# Nanobody design against a Streptosporangiaceae luciferase domain-containing protein

Target, a luciferase domain-containing protein from Streptosporangiaceae: MLSRWRPVRDDSNMAVRAHTSDRSTEGVANVAAQLVRWPDLALKRTRRGLGFRSGGREIVRMPGDHTAELLLTTAVIDRWARVLTDCRRVTPGRDAGWVTMTIEGKADADLFLSLVSVAIKVNQASR

Starting nanobody, numbered sequentially along the chain: QVQLQESGGGLVQAGGSLRLSCAASGNSYVSFIRGWYRQAPGKEREFVAAILVGVNTSYADSVKGRFTISRDNAKNTVYLQMNSLKPEDTAVYYCASGLGIYWGQGTQVTVSS

Backbone model:
């Protein structure tokens, strides 16, 4: 499935990789390095950190080295509130429809990537 | 596109056990998040269990201690082990991925008293 994804259209993704430390298997740097290769996402650097857009809408924010935010929408959060609460790795974000994860290793990174895949689909359907 | 195929349903006596399988086709991060829902006649589809990456699992209160969800990553297959089955567990069981973006066709579980 990932082998069918095209490179992202934003050339700035190479600069993100250049700043990644050897501990990139932890924290958001590893996640960002993978997301820049996803054809449905466009990297955007902002004053608040890295962001990724799908269809012109920001759906991923990375305001810190171990913090990532994701737009799942209120509908998904409400339907899956039990699962998200039990996960304990995913918390409600400050904005409606957003969730926050602390990313501290491969399991967190893989979970976040899985949730980004969901967010891409859900936000495409809502446009 | 993810396709989900459930199997393992059937008729079982109360107190018995049954194991459901949900195989996913394709390699997609969406398929890492898998869950089971069930729908009894005349009732709404309800959450049963979900598995996220690793050992992160979630269960409905009505099945805790009796049902166990697990994953075989090599086969891209999720299992639901159902023990101490009750007539109230009778339903069509649906596999879901991506927090409900993709659904299987369902498999019937019937628990006789």
């Amino acid at each position: 499935m990932l082998s069918r994804w095209r490179p992202v259209r934003d050339d700035s993704n190479m600069a993100v990789r250049a700043h990644t430390s050897d501990r990139s298997t932890e924290g958001v740097a590893n996640v960002a390095a993978q997301l820049v290769r996803w054809p449905d996402l466009a990297l955007k650097r902002t004053r608040r950190g890295l962001g990724f857009r799908s269809g012109g809408r920001e759906i991923v924010r990375m305001p810190g080295d171990h913090t990532a935010e994701l737009l799942l929408t209120t509908a998904v959060i409400d339907r899956w509130a039990r699962v998200l609460t039990d996960c304990r790795r995913v918390t409600p974000g400050r904005d409606a429809g957003w969730v926050t994860m602390t990313i501290e290793g491969k399991a967190d990174a893989d979970l976040f990537l899985s949730l980004v895949s969901v967010a891409i689909k859900v936000n495409q359907a809502s446009r | 596109q993810v396709q989900l195929q459930e199997s393992g349903g059937g008729l079982v006596q109360a107190g018995g056990s049954l194991r459901l399988s949900c195989a996913a086709s394709g390699n997609s991060y969406v398929s890492f998040i898998r869950g089971w829902y069930r729908q009894a006649p005349g009732k709404e589809r309800e959450f049963v269990a979900a598995i996220l990456v690793g050992v992160n699992t979630s269960y409905a209160d009505s099945v805790k201690g009796r049902f166990t969800i697990s994953r075989d990553n090599a086969k891209n297959t999720v299992y639901l082990q159902m023990n101490s089955l009750k007539p109230e567990d009778t339903a069509v069981y649906y596999c879901a991925s991506g927090l409900g973006i993709y659904w299987g066709q369902g498999t019937q579980v019937t628990v006789s008293s």

All structures were computed models of target and binder together, and all binding outcomes were predictions drawn from them, not measurements.

1. With threonine in place of Val30 in the binder's CDR1 and glutamate in place of Ser58 in CDR2, the nanobody was predicted to bind far more loosely. Val30 had only grazed target Ser117, whereas Ser58 had rested against target Val83 and Asp86 and hydrogen-bonded to the latter. The variant had no reliable pose. Repulsion between glutamate and Asp86 was a plausible cause, though the two replacements were not separated. The starting design remained the parent sequence.

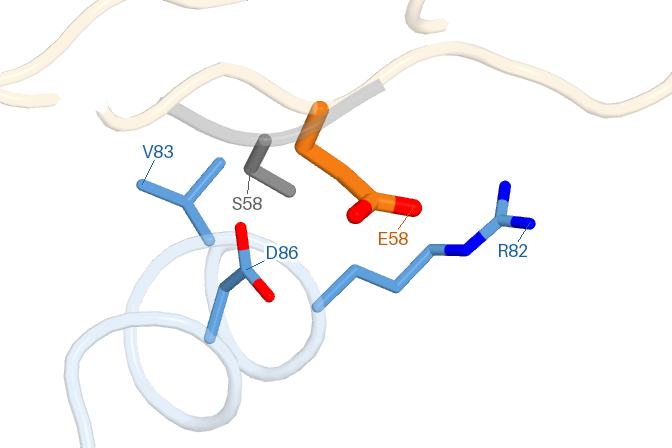
Glutamate (orange) in place of binder Ser58 (gray), with target Arg82, Val83 and Asp86 (blue). Each close-up shows one of several predicted models, with close polar atoms joined by dashes; only those that persist from model to model count as bonds in the text.

2. The main finding on tyrosine in place of Leu99, in CDR3, was that it greatly weakened the predicted interaction. Leucine had nestled among target Val76, Trp80 and Val118, with a backbone hydrogen bond to Trp80. With tyrosine, the binder could not be placed with confidence, suggesting that this hydrophobic patch could not accommodate a longer, rigid ring with a polar tip. Leu99 stayed.

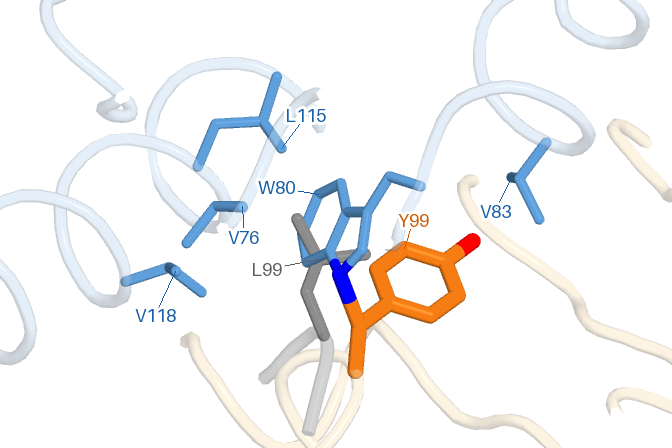
Tyrosine in place of binder Leu99, with target Val76, Trp80 and Val118.

3. The binder was given asparagine in place of Leu52 and arginine in place of Ser58, both in CDR2. What followed was a severe predicted impairment. Leu52 had covered target Val83 and Cys87, next to the bond from Ser58 to target Asp86, and the variant settled into no convincing pose. Asparagine may have been too polar for that surface, or arginine too long despite its complementary charge. Both were dropped.

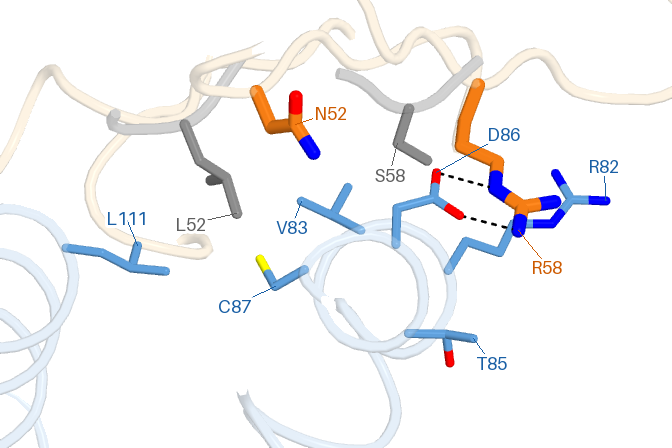
Asparagine in place of binder Leu52 and arginine in place of Ser58, with target Val83, Asp86, Cys87 and Leu111.

4. With aspartate in place of Val30 in CDR1 and proline in place of Val53 in CDR2, the modelled interface became much stronger. Where valine had only brushed target Ser117, Asp30 hydrogen-bonded to it, and also lay against target Lys121 in a salt bridge. Pro53 kept valine's contacts with target Asp110 and Leu111, gave up Ala107 and added a backbone hydrogen bond to Arg89. The new polar bonds, a loop stiffened by proline, or both could have accounted for the gain. This variant became the parent sequence.

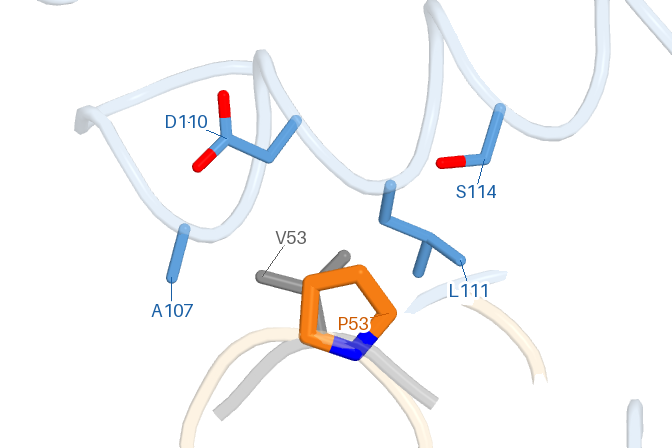
Proline in place of binder Val53, with target Ala107, Asp110 and Leu111.

5. Threonine in place of Asn56 in CDR2, together with methionine in place of Ile101 in CDR3, appeared to have little effect on predicted binding. Threonine met target Cys87 as asparagine had, and methionine took over isoleucine's contacts with target Val118, Lys121 and Val122. Binder Asp30 lost its packing against Lys121, but the exchanges otherwise looked like for like. Neither was kept.

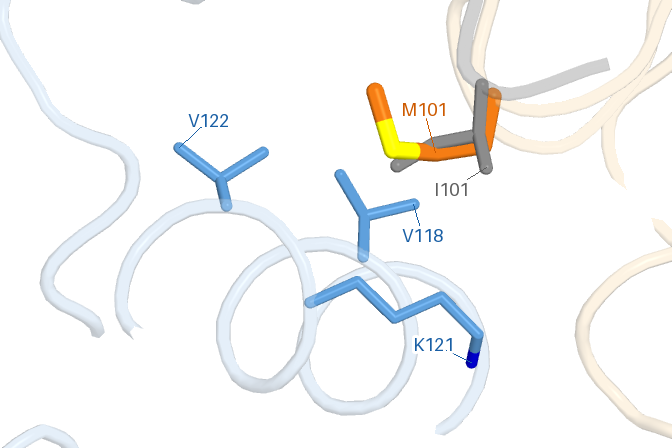
Methionine in place of binder Ile101, with target Val118, Lys121 and Val122.

6. Given tyrosine in place of Ser58 in CDR2, the binder was expected to bind about as well as the parent sequence. The ring retained contact with target Val83 and Asp86 and reached Cys87. The hydrogen bond to Asp86 disappeared, as did one between binder Tyr29 and target Gln34. Broader packing may have offset those losses. Ser58 was retained.

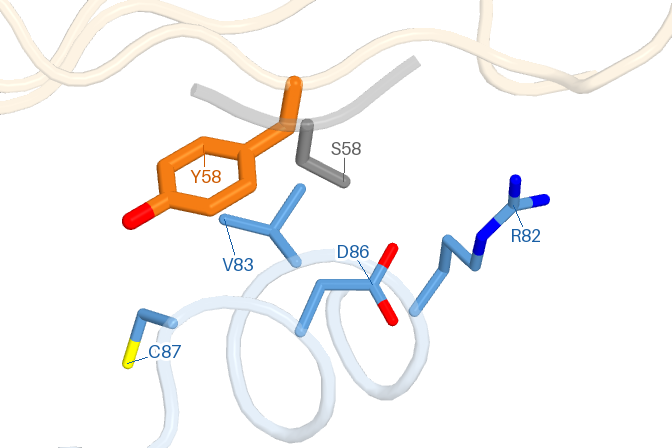
Tyrosine in place of binder Ser58, with target Val83, Asp86 and Cys87.

7. As for tyrosine in place of Pro53 in CDR2 and lysine in place of Tyr102 in CDR3, this binder was predicted to hold the target far more loosely. Tyr53 touched only target Asp110, losing proline's contact with Leu111 and its backbone bond to Arg89. Tyr102 had skimmed target Lys121, and lysine found no lasting partner. Elsewhere, binder Phe32 gained contact with target Ser114, while binder Asp30 stopped packing against Lys121. The losses at position 53 suggested a poor fit for the large ring, although a positive charge near Lys121 could also have hurt. Both replacements were discarded.

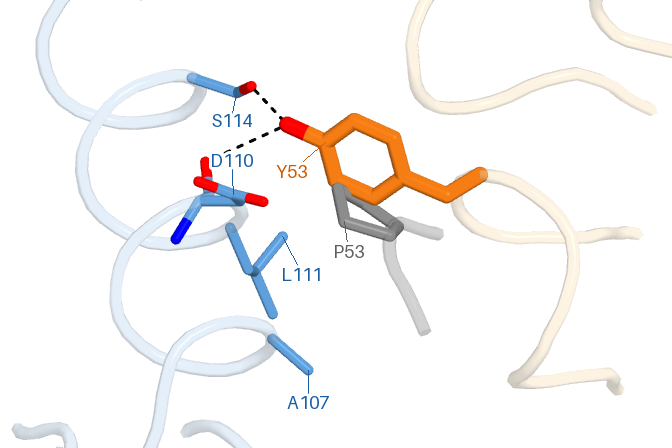
Tyrosine in place of binder Pro53, with target Asp110, Leu111 and Ser114.

8. The point to note about valine in place of Gly100, in CDR3, was that it left the predicted interaction essentially alone. Glycine had scarcely reached target Trp80, while valine leaned on both Arg79 and Trp80. There seemed to be room for a side chain but little reward for filling it, and the parent sequence stood.

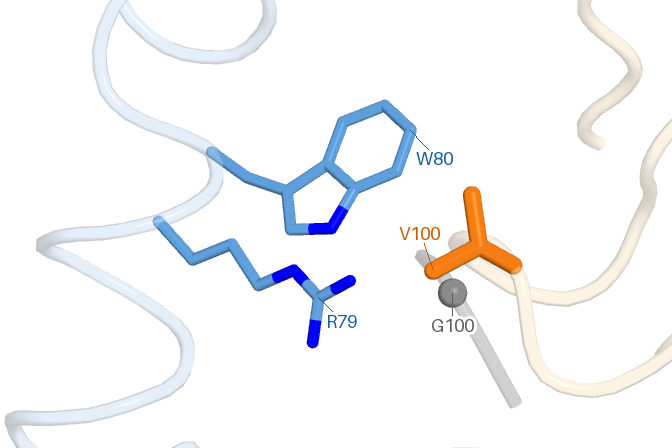
Valine in place of binder Gly100, with target Arg79 and Trp80.

9. The binder received arginine in place of Gly54 in CDR2. The computed result was no net effect on binding. A glancing contact with target Ala107 became a firmer one, but arginine formed no salt bridge, which may explain why it added little. Gly54 stayed.

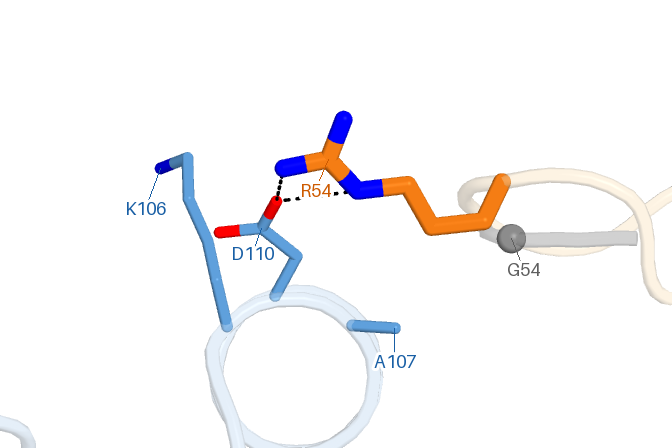
Arginine in place of binder Gly54, with target Lys106, Ala107 and Asp110.

10. With isoleucine in place of Ser28 in CDR1 and asparagine in place of Gly98 in CDR3, the modelled interface became stronger. Position 28 had no stable target contact before or after. Asn98 settled against target Val118, which glycine had hardly reached, while binder Asp30 lost its packing against target Lys121. These contacts did not clearly explain the gain, and either replacement might have acted through loop shape. Both entered the parent sequence.

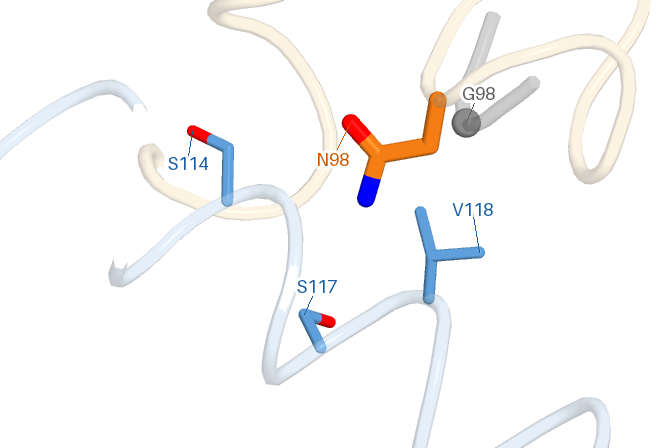
Asparagine in place of binder Gly98, with target Ser114, Ser117 and Val118.

11. Threonine in place of Asn56 in CDR2, combined with aspartate in place of Asn98 in CDR3, appeared to impair predicted binding severely. Asp98 stayed against target Val118 and even gained a salt bridge to Lys121. In this parent sequence, however, Asn56 hydrogen-bonded to target Arg89 and the backbone of Cys87, and threonine kept only the packing against Cys87. Binder Pro53 also lost its backbone bond to Arg89. Threonine had been tolerated in round 5, so either the Asn56 bonds had become important or aspartate paid too much for shedding water beside a hydrophobic residue; both readings were inferences. Neither replacement was kept.

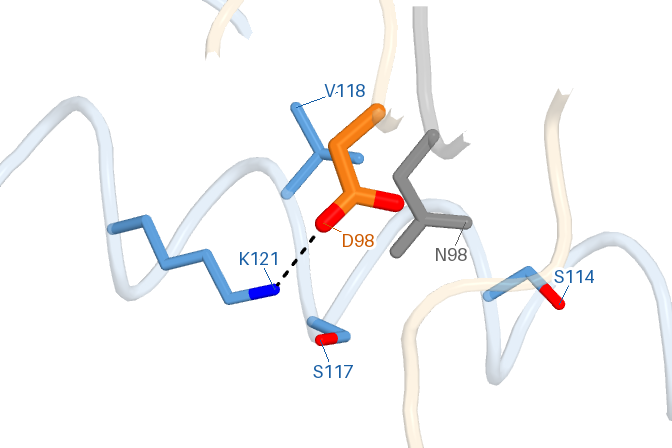
Aspartate in place of binder Asn98, with target Val118 and Lys121.

12. Given glycine in place of Ser58 in CDR2, the binder was expected to bind far worse. The contacts with target Val83 and Asp86 vanished, hydrogen bond included. Neighbouring binder Tyr59 lost its backbone bond to target Arg82, and framework Lys64 no longer sat near that like charge. Removing the side chain probably loosened this whole stretch, outweighing any relief from repulsion. Serine remained.

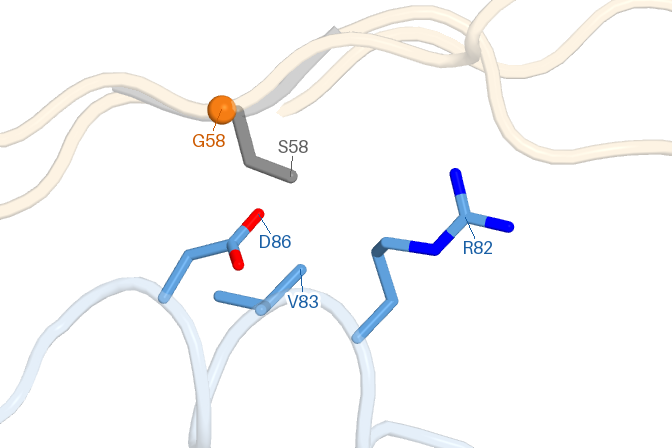
Glycine in place of binder Ser58, with target Arg82, Val83 and Asp86.

13. With isoleucine in place of Asn98 in CDR3, the nanobody was predicted to bind much like the parent sequence. Isoleucine preserved the contact with target Val118 and extended to Lys121, suggesting that asparagine's amide was not essential. The replacement was not carried forward.

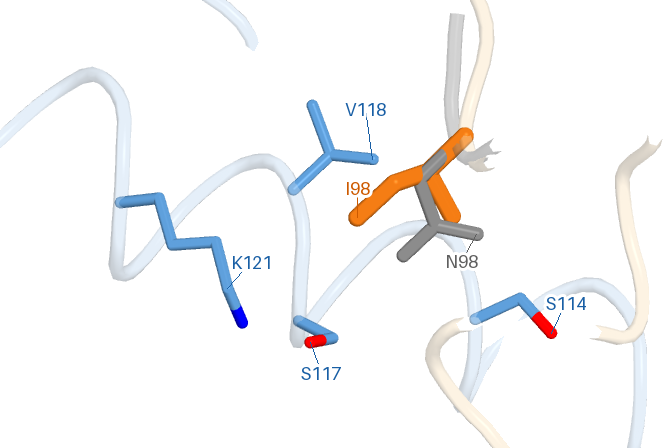
Isoleucine in place of binder Asn98, with target Val118 and Lys121.

14. The main finding on leucine in place of Phe32, in CDR1, was that it strengthened the predicted interaction. Both side chains lay against target Asp110, so the contacts did not explain the difference. The smaller, more flexible leucine may simply have fitted more easily. Leu32 joined the parent sequence.

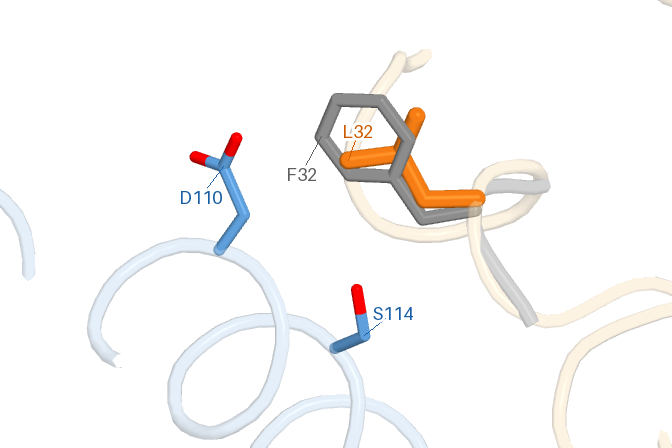
Leucine in place of binder Phe32, with target Asp110 and Ser114.

15. The binder was given arginine in place of Leu32 in CDR1 and leucine in place of Gly100 in CDR3. What followed was a predicted impairment. Arg32 exchanged packing against target Asp110 for a salt bridge, and binder Tyr29 lost its own contact with Asp110. Leu100 rested on target Arg79 and Trp80, where glycine had only grazed Trp80. Binder Asp30 gained a salt bridge to target Lys121, and binder Ile101 and Tyr102 gained contacts with target Val118 and Lys121, respectively. The cost of burying arginine or accommodating leucine may have outweighed these additions. Both replacements were dropped.

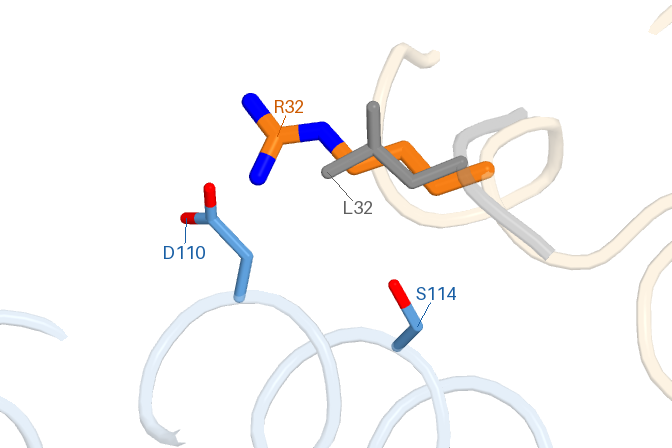
Arginine in place of binder Leu32, with target Asp110 and Ser114.

16. With isoleucine in place of Asp30 in CDR1 and serine in place of Asn98 in CDR3, the modelled interface became weaker. Isoleucine could not reproduce aspartate's hydrogen bond to target Ser117, and serine only brushed Ser117 and Val118, where asparagine had pressed against Val118. Binder Tyr29 traded contact with target Asp110 for a backbone bond to Ser114, and binder Ile101 reached Val118. The lost Ser117 bond was a plausible cause, though it was not isolated. The parent sequence stood.

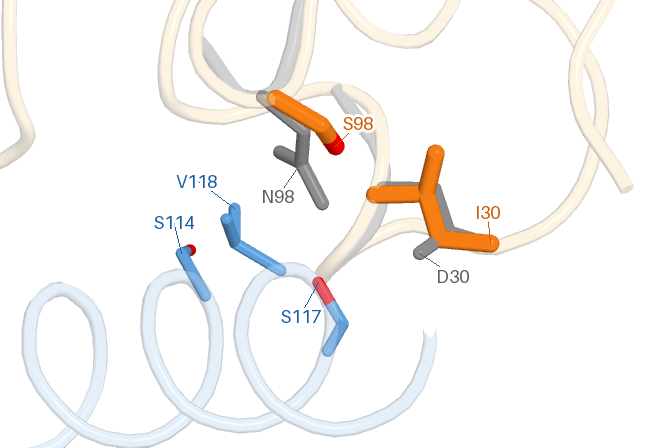
Isoleucine in place of binder Asp30 and serine in place of Asn98, with target Ser114, Ser117 and Val118.

17. Alanine in place of Asn98 and methionine in place of Ile101, both in CDR3, appeared to leave predicted binding about the same. Alanine largely withdrew from target Val118, while methionine kept isoleucine's contact with target Lys121 and added Val122. Binder Tyr29 gained a backbone bond to target Ser114, and Lys121 gained a salt bridge from binder Asp30 and packing from Tyr102. Gains and losses may have cancelled, and neither replacement was kept.

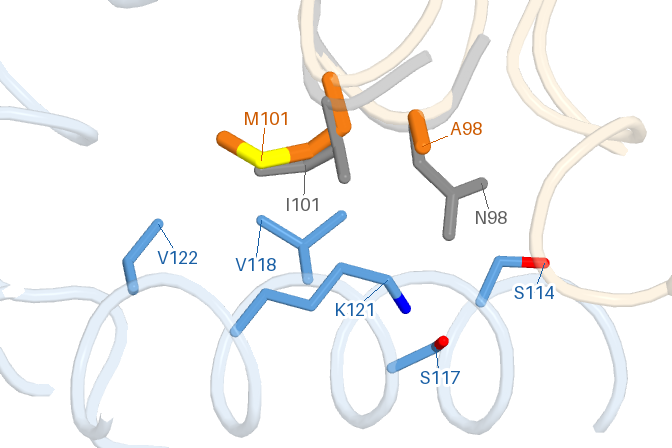
Alanine in place of binder Asn98 and methionine in place of Ile101, with target Val118, Lys121 and Val122.

The best design came from round 14 and carried Ile28, Asp30, Leu32, Pro53 and Asn98. It had a confidently modelled interface and was predicted to bind far better than the starting nanobody.

Final sequence: QVQLQESGGGLVQAGGSLRLSCAASGNIYDSLIRGWYRQAPGKEREFVAAILPGVNTSYADSVKGRFTISRDNAKNTVYLQMNSLKPEDTAVYYCASNLGIYWGQGTQVTVSS

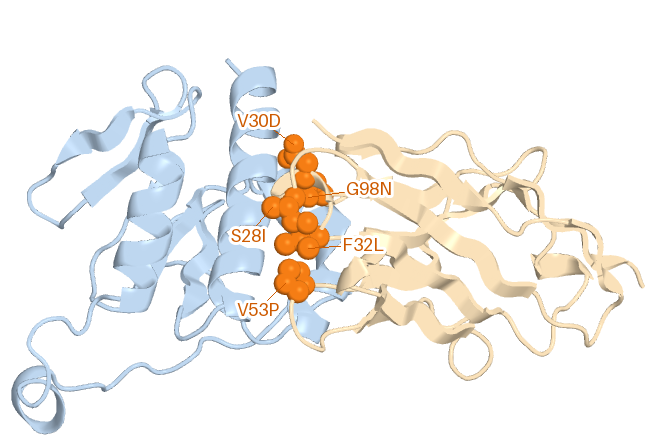
The final complex, with the target pale blue, the binder pale orange and the side chains that differ from the start as orange spheres.

Overall, the predictions favored a binder that laid hydrophobic side chains across the target's helices. Binder Tyr37 and Leu99 covered target Trp80, binder Phe47, Ala50 and Leu52 gathered around target Val83, and binder Ile33 met target Leu111 and Leu115. Polar links completed the interface, running from binder to target: Tyr29 to Gln34, Asp30 to Ser117, Asn56 to the Cys87 backbone, Ser58 to Asp86, and Asp61 and the Tyr59 backbone to Arg82.

Among the varied binder positions, the predictions favored leucine at 32, aspartate at 30 paired with proline at 53, and isoleucine at 28 paired with asparagine at 98. Position 58 seemed to need an uncharged side chain able to reach the target, with serine and tyrosine both serving. Positions 54, 98, 100 and 101 allowed some variation without gain. The clearest things to avoid were tyrosine at 99 and glycine at 58. Evidence from paired replacements alone also weighed against asparagine at 52, tyrosine at 53, isoleucine at 30 and the charged residues tried at 32, 58 and 98, even where they formed a new salt bridge.